# Side-chain requirements of a minibinder for a Filimonas sigma factor

The starting design was a helical minibinder of 77 residues, modelled against an ECF-subfamily RNA polymerase sigma-70 factor from Filimonas.

Target sequence: MEAILMQFREGKEEALKRIYSMFATNLLFTARGIVKNEQEAEDIVLDAFSKCWLKRECFETLYKIKCYLYVVIKHACFHYVDKLKTKASSHREIFYISEEADGFVLEHMIKAEMVERIHKEINLLPERARTMLNWLYVDGLSNTQIAQKMQIPVEHVRVNKSRALNQLRQALSGKLA

Starting binder sequence: MSRRLLREVLGEEYEEARREFREKLRLAKRYLPLFIDVYGLEDEISLEAVARIRDRDDAFEALSEIVRAVRRKRRRR

Modelled complex:
């Protein structure tokens, strides 16, 4: 971790590639959610990394790089959206961005990380539990239908659902607490 | 650095991030009902409202509502 930051500060392109791999997916996810256009989101994220690279000696931690990148894409995304909606967009957007800067960054980090984390935690569940949750939430099957498909009592379906949800709750609570 | 040059420097990492981001978009929509149950948000967010949003492919709006609901519930603790 510290070695990657030192290499980045020294201008090593391999460190830029590693830092891109660490953050780009979630930055793309965030930008796409705002601008509703994949190519524009990709361009915004590339521009953000270009700016980050130019300032590479200024960052004390990887966390500060992450926060910087989110701030840059926020401003670029809202600028793009404003251009699409009105050509005479006013200083109201400037005040909004200024008042919500920390709140925006934190909220979007949380959203991007929630999807990543629940996917990881579901994949850590035993195959039987993972399959049952998919039937319940994706396919919309009733507990009775699931019990019939698995040839188990409905009580076992209820117990396994409760257990799986509690496991997910424990894994996710620290991120949002 | 220009976008073209930066893409060349990033190489495979650029393409991999694009693939991963598209998969994350797909998964965000799939997991909306699970988020509601995992965080106990039945009283904060209507499941019918989330189902309508999911059918219209607007996972980002639903995720924003989920984050706001989690923060409201956490403040009450």
């Amino acid at each position: 971790m510290e070695a990657i930051l030192m290499q980045f500060r020294e201008g090593k392109e391999e460190a830029l590639k590693r830092i891109y791999s660490m953050f780009a997916t979630n930055l793309l996810f965030t930008a796409r959610g705002i601008v509703k256009n994949e190519q524009e989101a990709e361009d915004i994220v590339l521009d953000a990394f270009s700016k980050c690279w130019l300032k590479r000696e200024c960052f004390e931690t990887l966390y500060k790089i992450k926060c910087y990148l989110y701030v840059v894409i926020k401003h670029a995304c809202f600028h793009y959206v404003d251009k699409l909606k009105t050509k005479a967009s006013s200083h109201r957007e400037i005040f909004y961005i200024s008042e919500e800067a920390d709140g925006f960054v934190l909220e979007h980090m949380i959203k991007a990380e929630m999807v990543e984390r629940i996917h990881k935690e579901i994949n850590l569940l035993p195959e039987r539990a993972r399959t049952m949750l998919n039937w319940l939430y994706v396919d919309g099957l009733s507990n009775t239908q699931i019990a019939q498909k698995m040839q188990i009592p409905v009580e076992h379906v209820r117990v396994n659902k409760s257990r799986a949800l509690n496991q997910l709750r424990q894994a996710l609570s620290g991120k949002l607490a | 650095m220009s976008r073209r040059l930066l893409r060349e420097v990033l190489g495979e990492e650029y393409e991999e991030a694009r693939r991963e981001f598209r998969e994350k978009l797909r998964l965000a929509k799939r997991y909306l009902p699970l988020f509601i149950d995992v965080y106990g948000l039945e009283d904060e967010i209507s499941l019918e409202a989330v189902a309508r949003i999911r059918d219209r492919d607007d996972a980002f709006e639903a995720l924003s509502e989920i984050v706001r609901a989690v923060r409201r519930k956490r403040r009450r603790r």

Binder helix 1 lay across target Lys17, Tyr20 and Leu46. The long helix 2 ran past target Phe29 and Val115 towards Tyr137 and Arg169, while helix 4 met target Phe29 and Lys111. All structures and outcomes described here were computed, and binding was never measured.

In each round, the binder was mutated and compared with the parent sequence, the leading design at that point.

## 1. p.Leu10Lys + p.Glu13Arg + p.Glu20Lys

Summed up in a word, the prediction for p.Leu10Lys + p.Glu13Arg + p.Glu20Lys was "worse". Binder Leu10 had rested against target Lys17 and Tyr20, whereas lysine found no lasting partner. Binder Lys20 lacked the glutamate's hydrogen bond to target Thr25. These losses may have outweighed the new links from binder Arg13 to target Glu14 and Ser21. The parent sequence was kept.

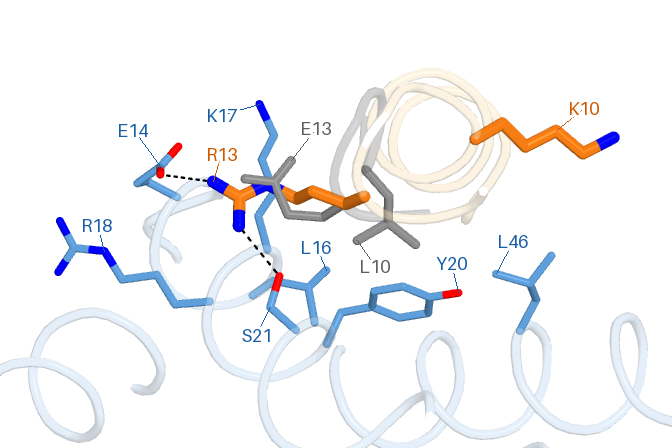
Binder p.Glu13Arg and p.Leu10Lys are shown with old side chains in gray, new ones in orange, and target residues including Glu14, Lys17 and Tyr20 in blue. These views use one predicted model apiece and draw its polar contacts as dashes; a bond that most other predictions lack is treated as absent in the text.

## 2. p.Leu47Tyr

For predicted binding, p.Leu47Tyr was beneficial. Neither residue at this helix 3 position touched the target consistently, so direct contacts did not explain the gain. Elsewhere, binder Asp37 gained a salt bridge to target Lys161, and binder Arg68 lost one to target Glu107. The mutation entered the parent sequence.

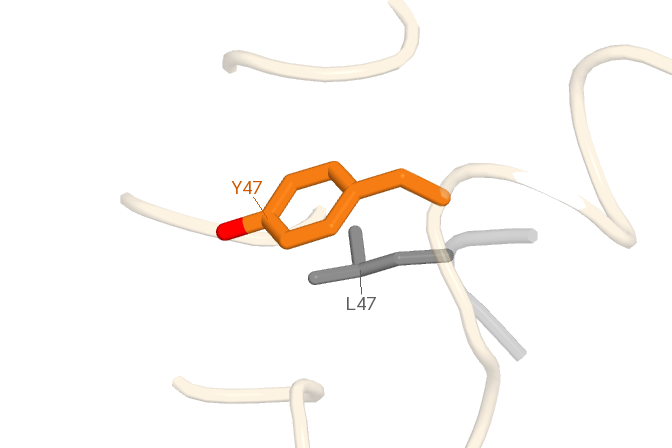
Binder p.Leu47Tyr is shown with no target residue near enough to draw.

## 3. p.Lys24Met + p.Phe35Glu + p.Asp58Glu

Once p.Lys24Met + p.Phe35Glu + p.Asp58Glu was introduced, predicted binding became far weaker, and the binder could no longer be placed reliably. Previously, binder Lys24 had hydrogen-bonded to target Asn26 and the Ala112 backbone, and binder Asp58 had paired with target Lys36. Binder Phe35 had occupied a hydrophobic patch of target Met114, Val115 and Ile118. Burying a charge there was plausibly costly, although this round isolated no single cause. The set was discarded.

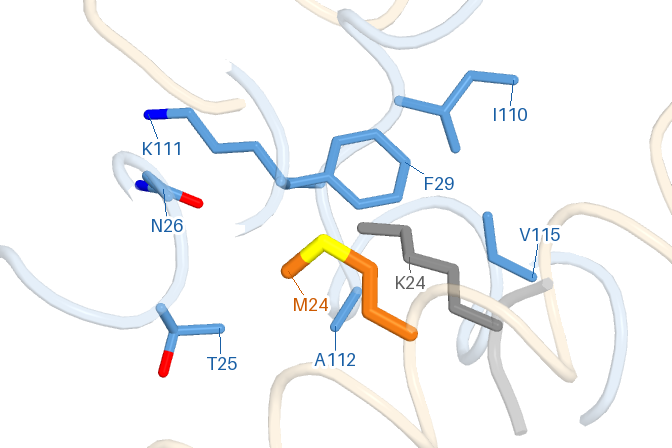
Binder p.Lys24Met is shown with target Asn26, Phe29, Ala112 and Val115.

## 4. p.Phe21Pro

The computed verdict on p.Phe21Pro was, in a word, "worse". In helix 2, binder Phe21 had touched target Leu28, Phe29, Arg32 and Glu38, of which proline reached only Leu28 and Phe29. Proline lacks the amide hydrogen needed for helical hydrogen bonding, so backbone strain was a likely cause. The parent sequence stood.

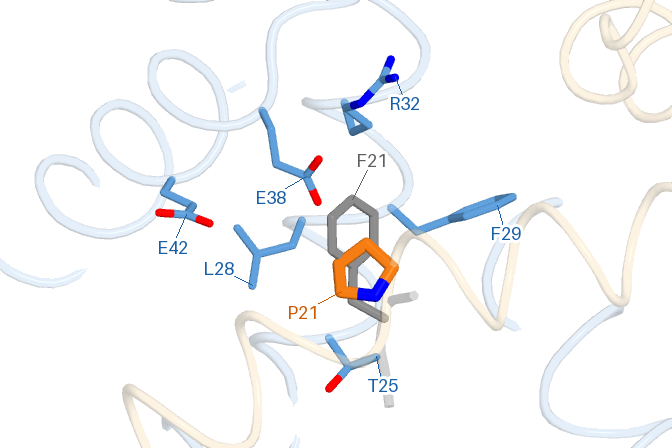
Binder p.Phe21Pro is shown with target Leu28, Phe29, Arg32 and Glu38.

## 5. p.Phe60Val

For modelled binding, p.Phe60Val was inconsequential. In helix 4, valine retained target Phe29 and Gly33 but gave up the ring's contacts with target Arg32 and His108, along with a backbone hydrogen bond to target Lys111. A smaller hydrophobic group apparently sufficed, but it was not adopted.

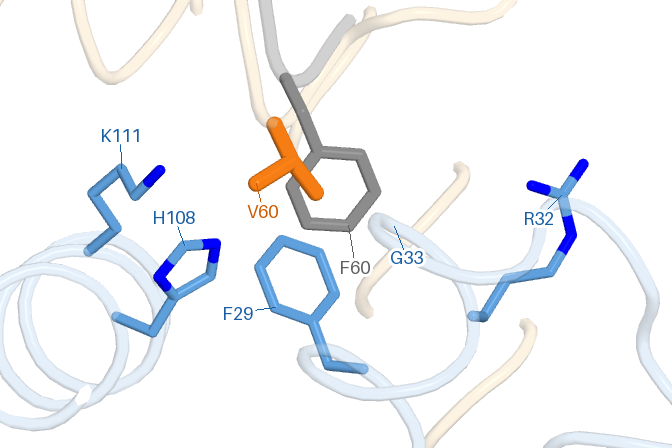
Binder p.Phe60Val is shown with target Phe29, Arg32, Gly33 and His108.

## 6. p.Leu63Ala

With p.Leu63Ala in place, the design became a weaker predicted binder. Leucine had extended from helix 4 to target Lys111 and Val115, whereas alanine reached only Lys111. Binder Phe35 also lost touch with target Val115, suggesting that truncation left this hydrophobic surface poorly covered. Leucine was retained.

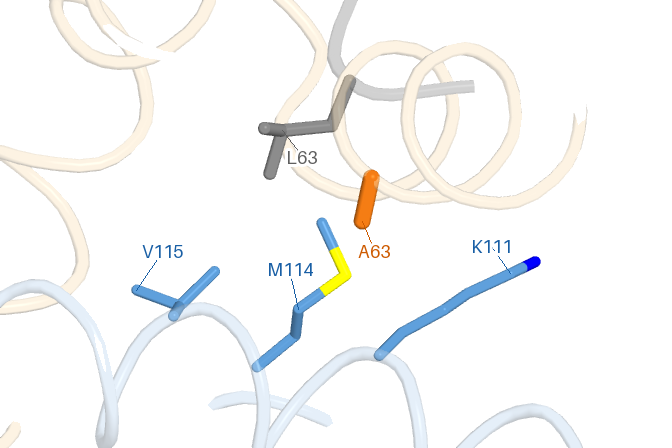
Binder p.Leu63Ala is shown with target Lys111, Met114 and Val115.

## 7. p.Leu6Val

One word described the predicted effect of p.Leu6Val: "neutral". In helix 1, leucine had nestled against target Leu46, Phe49 and Ser50, while the shorter valine met only Ser50. The extra hydrophobic reach therefore seemed dispensable. The parent sequence was unchanged.

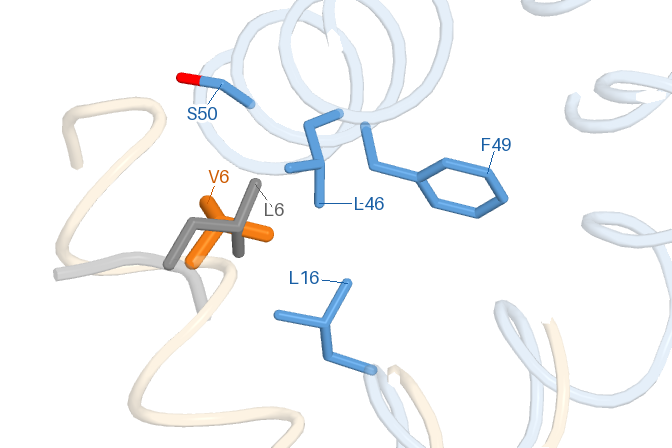
Binder p.Leu6Val is shown with target Leu46, Phe49 and Ser50.

## 8. p.Phe35Leu

For binding to the target, p.Phe35Leu was computed to make little difference. Leucine preserved the contacts from helix 2 to target Met114 and Ile118, though not Val115. This nonpolar patch appeared to need hydrophobic character more than an aromatic ring. The mutation was not carried forward.

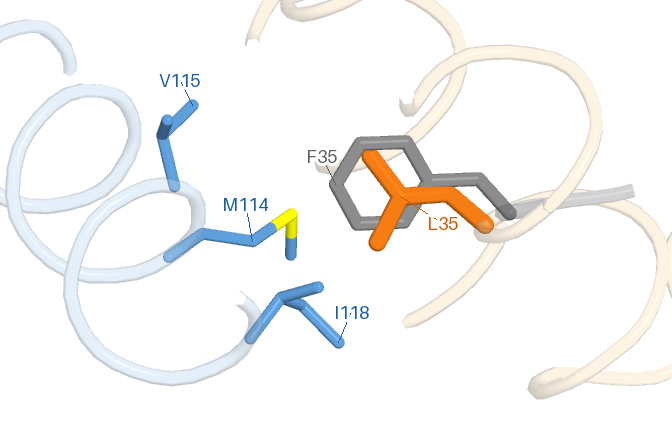
Binder p.Phe35Leu is shown with target Met114, Val115 and Ile118.

## 9. p.Phe21Ala

Once p.Phe21Ala was introduced, predicted binding was neither tighter nor weaker. Alanine kept target Leu28 while losing Phe29, Arg32 and Glu38. Because it touched less than proline had, yet was tolerated, the result supported a backbone explanation for round 4. The parent sequence stayed as before.

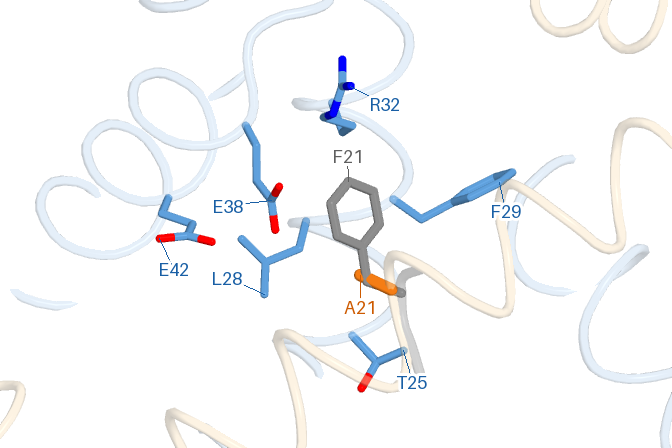
Binder p.Phe21Ala is shown with target Leu28, Phe29, Arg32 and Glu38.

## 10. p.Leu6Tyr + p.Leu34Val + p.Asp37Tyr

In a word, p.Leu6Tyr + p.Leu34Val + p.Asp37Tyr was predicted to be "worse". Binder Tyr6 only grazed target Leu46, perhaps being too bulky for the leucine's site. In helix 2, binder Val34 exchanged target Leu168 for Leu165, and binder Tyr37 traded polar links to target Tyr137 and Lys161 for a hydrogen bond to Asn166. Their effects could not be separated, and none was kept.

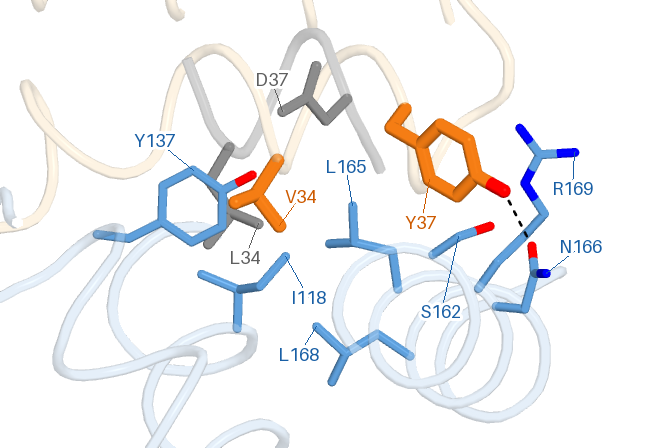
Binder p.Asp37Tyr and p.Leu34Val are shown with target Tyr137, Leu165, Asn166 and Leu168.

## 11. p.Glu13Ile + p.Lys24Asn + p.Arg30Ile

For expected affinity, p.Glu13Ile + p.Lys24Asn + p.Arg30Ile was inconsequential. Along helix 2, binder Ile13 added contact with target Tyr20 and Ser21. Binder Asn24 and Ile30 stayed against the target but lacked the earlier hydrogen bonds to its Asn26 and the backbones of Ala112 and Val138. Either those bonds mattered little or the added packing compensated. The set was not adopted.

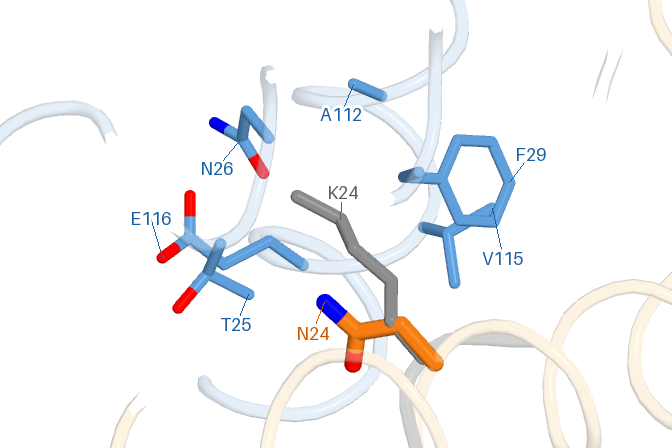
Binder p.Lys24Asn is shown with target Asn26, Phe29, Ala112 and Val115.

## 12. p.Asp58Glu

Once p.Asp58Glu was introduced alone, the design became a tighter predicted binder. Aspartate in helix 4 had formed a salt bridge with target Lys36, whereas glutamate had no persistent target partner. However, neighbouring binder Arg56 and Asp57 gained salt bridges to target Glu38 and Arg32, respectively, suggesting a favourable local rearrangement. This also pointed to the other mutations as the source of the loss in round 3. The variant became the parent sequence.

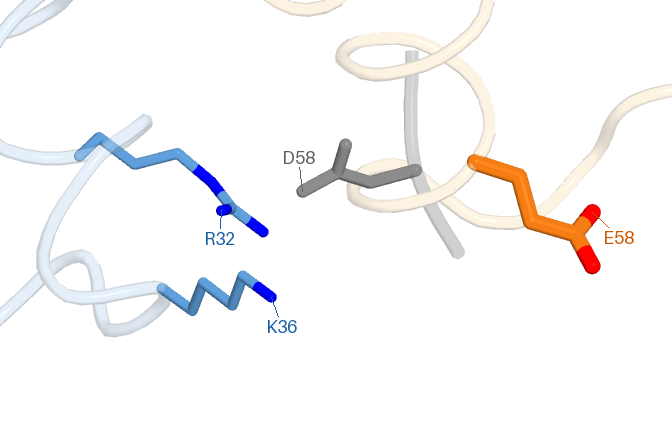
Binder p.Asp58Glu is shown with target Arg32 and Lys36.

## 13. p.Asp37Phe

The one-word prediction for p.Asp37Phe was "neutral". The aspartate's hydrogen bond to target Tyr137 and salt bridge to Lys161 disappeared, as did a backbone bond to Arg169. The ring lay against target Leu165 and Arg169, so nonpolar contact may have offset the polar losses. Aspartate was retained.

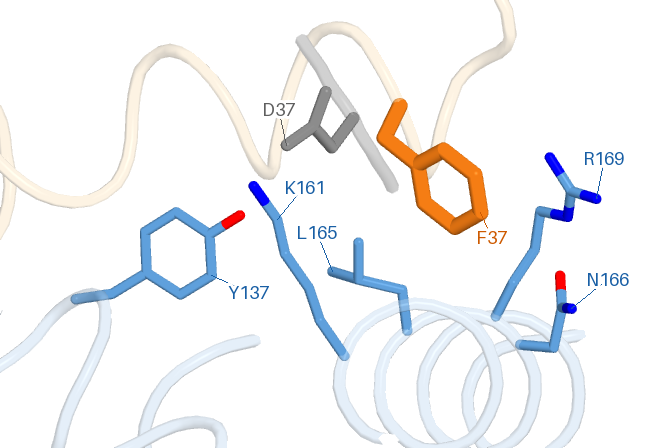
Binder p.Asp37Phe is shown with target Tyr137, Lys161, Leu165 and Arg169.

## 14. p.Met1Asn + p.Leu6Tyr + p.Asp57Tyr

For modelled binding, p.Met1Asn + p.Leu6Tyr + p.Asp57Tyr was harmful. At the binder's N-terminus, Asn1 lost the methionine's hold on target Ser50 and Trp53, and binder Tyr6 again merely brushed target Leu46. Binder Tyr57 gave up a salt bridge to target Arg32 while gaining a hydrogen bond to Glu38. Loosening around helix 1 was one possible cause, though tyrosine at position 6 was never tested alone. The set was rejected.

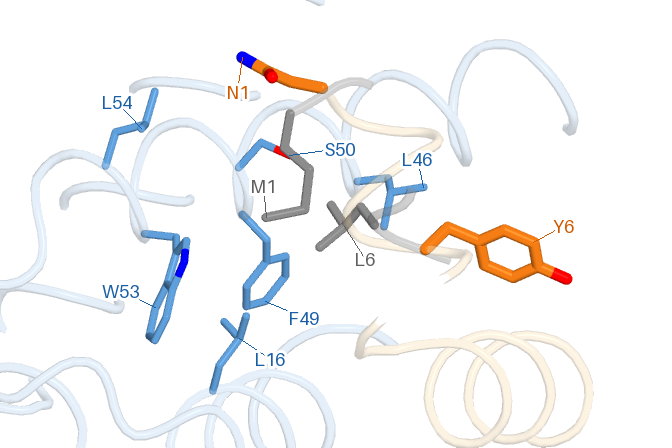
Binder p.Leu6Tyr and p.Met1Asn are shown with target Leu46, Ser50 and Trp53.

## 15. p.Val9Leu + p.Leu10Phe + p.Phe21Leu

With p.Val9Leu + p.Leu10Phe + p.Phe21Leu in place, predicted binding became tighter. In helix 1, binder Leu9 additionally reached target Leu16, while binder Phe10 kept target Leu16, Lys17 and Tyr20 and added Leu46. Binder Leu21 retained target Leu28, Phe29 and Glu38 but released Arg32. Fuller hydrophobic packing beneath helix 1 was a plausible explanation, although no mutation could be credited alone. All were carried forward.

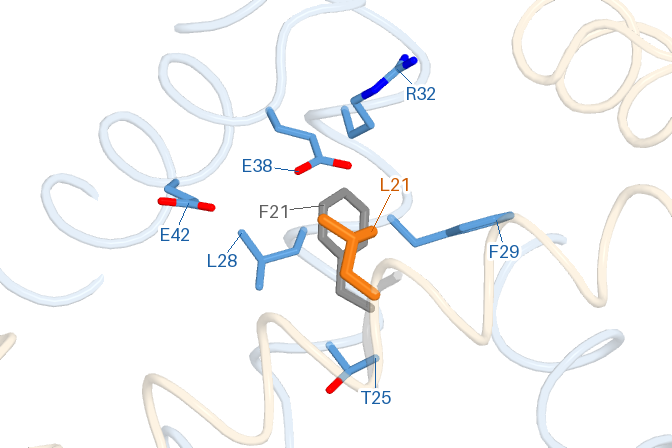
Binder p.Phe21Leu is shown with target Leu28, Phe29, Arg32 and Glu38.

## The resulting design and the target's preferences

The best design carried p.Val9Leu + p.Leu10Phe + p.Phe21Leu + p.Leu47Tyr + p.Asp58Glu. It was predicted to be far better than the starting design, with a confidently modelled interface.

Final binder sequence: MSRRLLRELFGEEYEEARRELREKLRLAKRYLPLFIDVYGLEDEISYEAVARIRDRDEAFEALSEIVRAVRRKRRRR

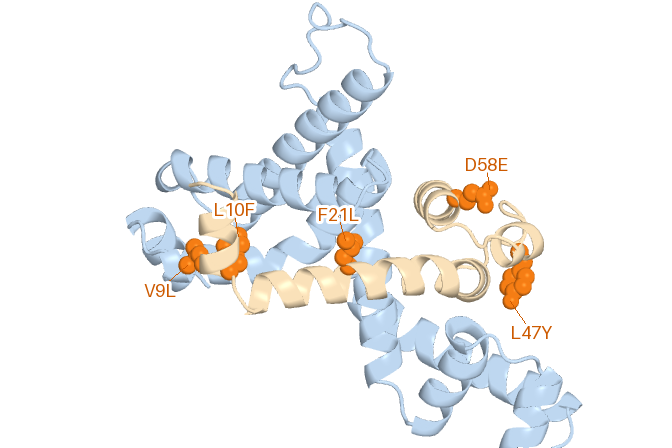
The whole final complex is shown with the target in pale blue, the binder in pale orange, and side chains that differ from the start as orange spheres.

The predictions favoured hydrophobic cover over target Met114, Val115 and Ile118, with leucine rather than alanine at binder position 63 and phenylalanine or leucine at 35. They also favoured larger nonpolar residues at binder positions 9 and 10, tested together with Leu21. Binder Tyr47 and Glu58 each helped, apparently indirectly. Binder positions 6, 21 and 60 tolerated smaller nonpolar side chains, and 37 accepted aspartate or phenylalanine.

The predictions argued against proline at binder position 21. Less certainly, because these appeared only in combinations, they disfavoured a charge at binder position 10 or 35 and a bulky tyrosine at position 6.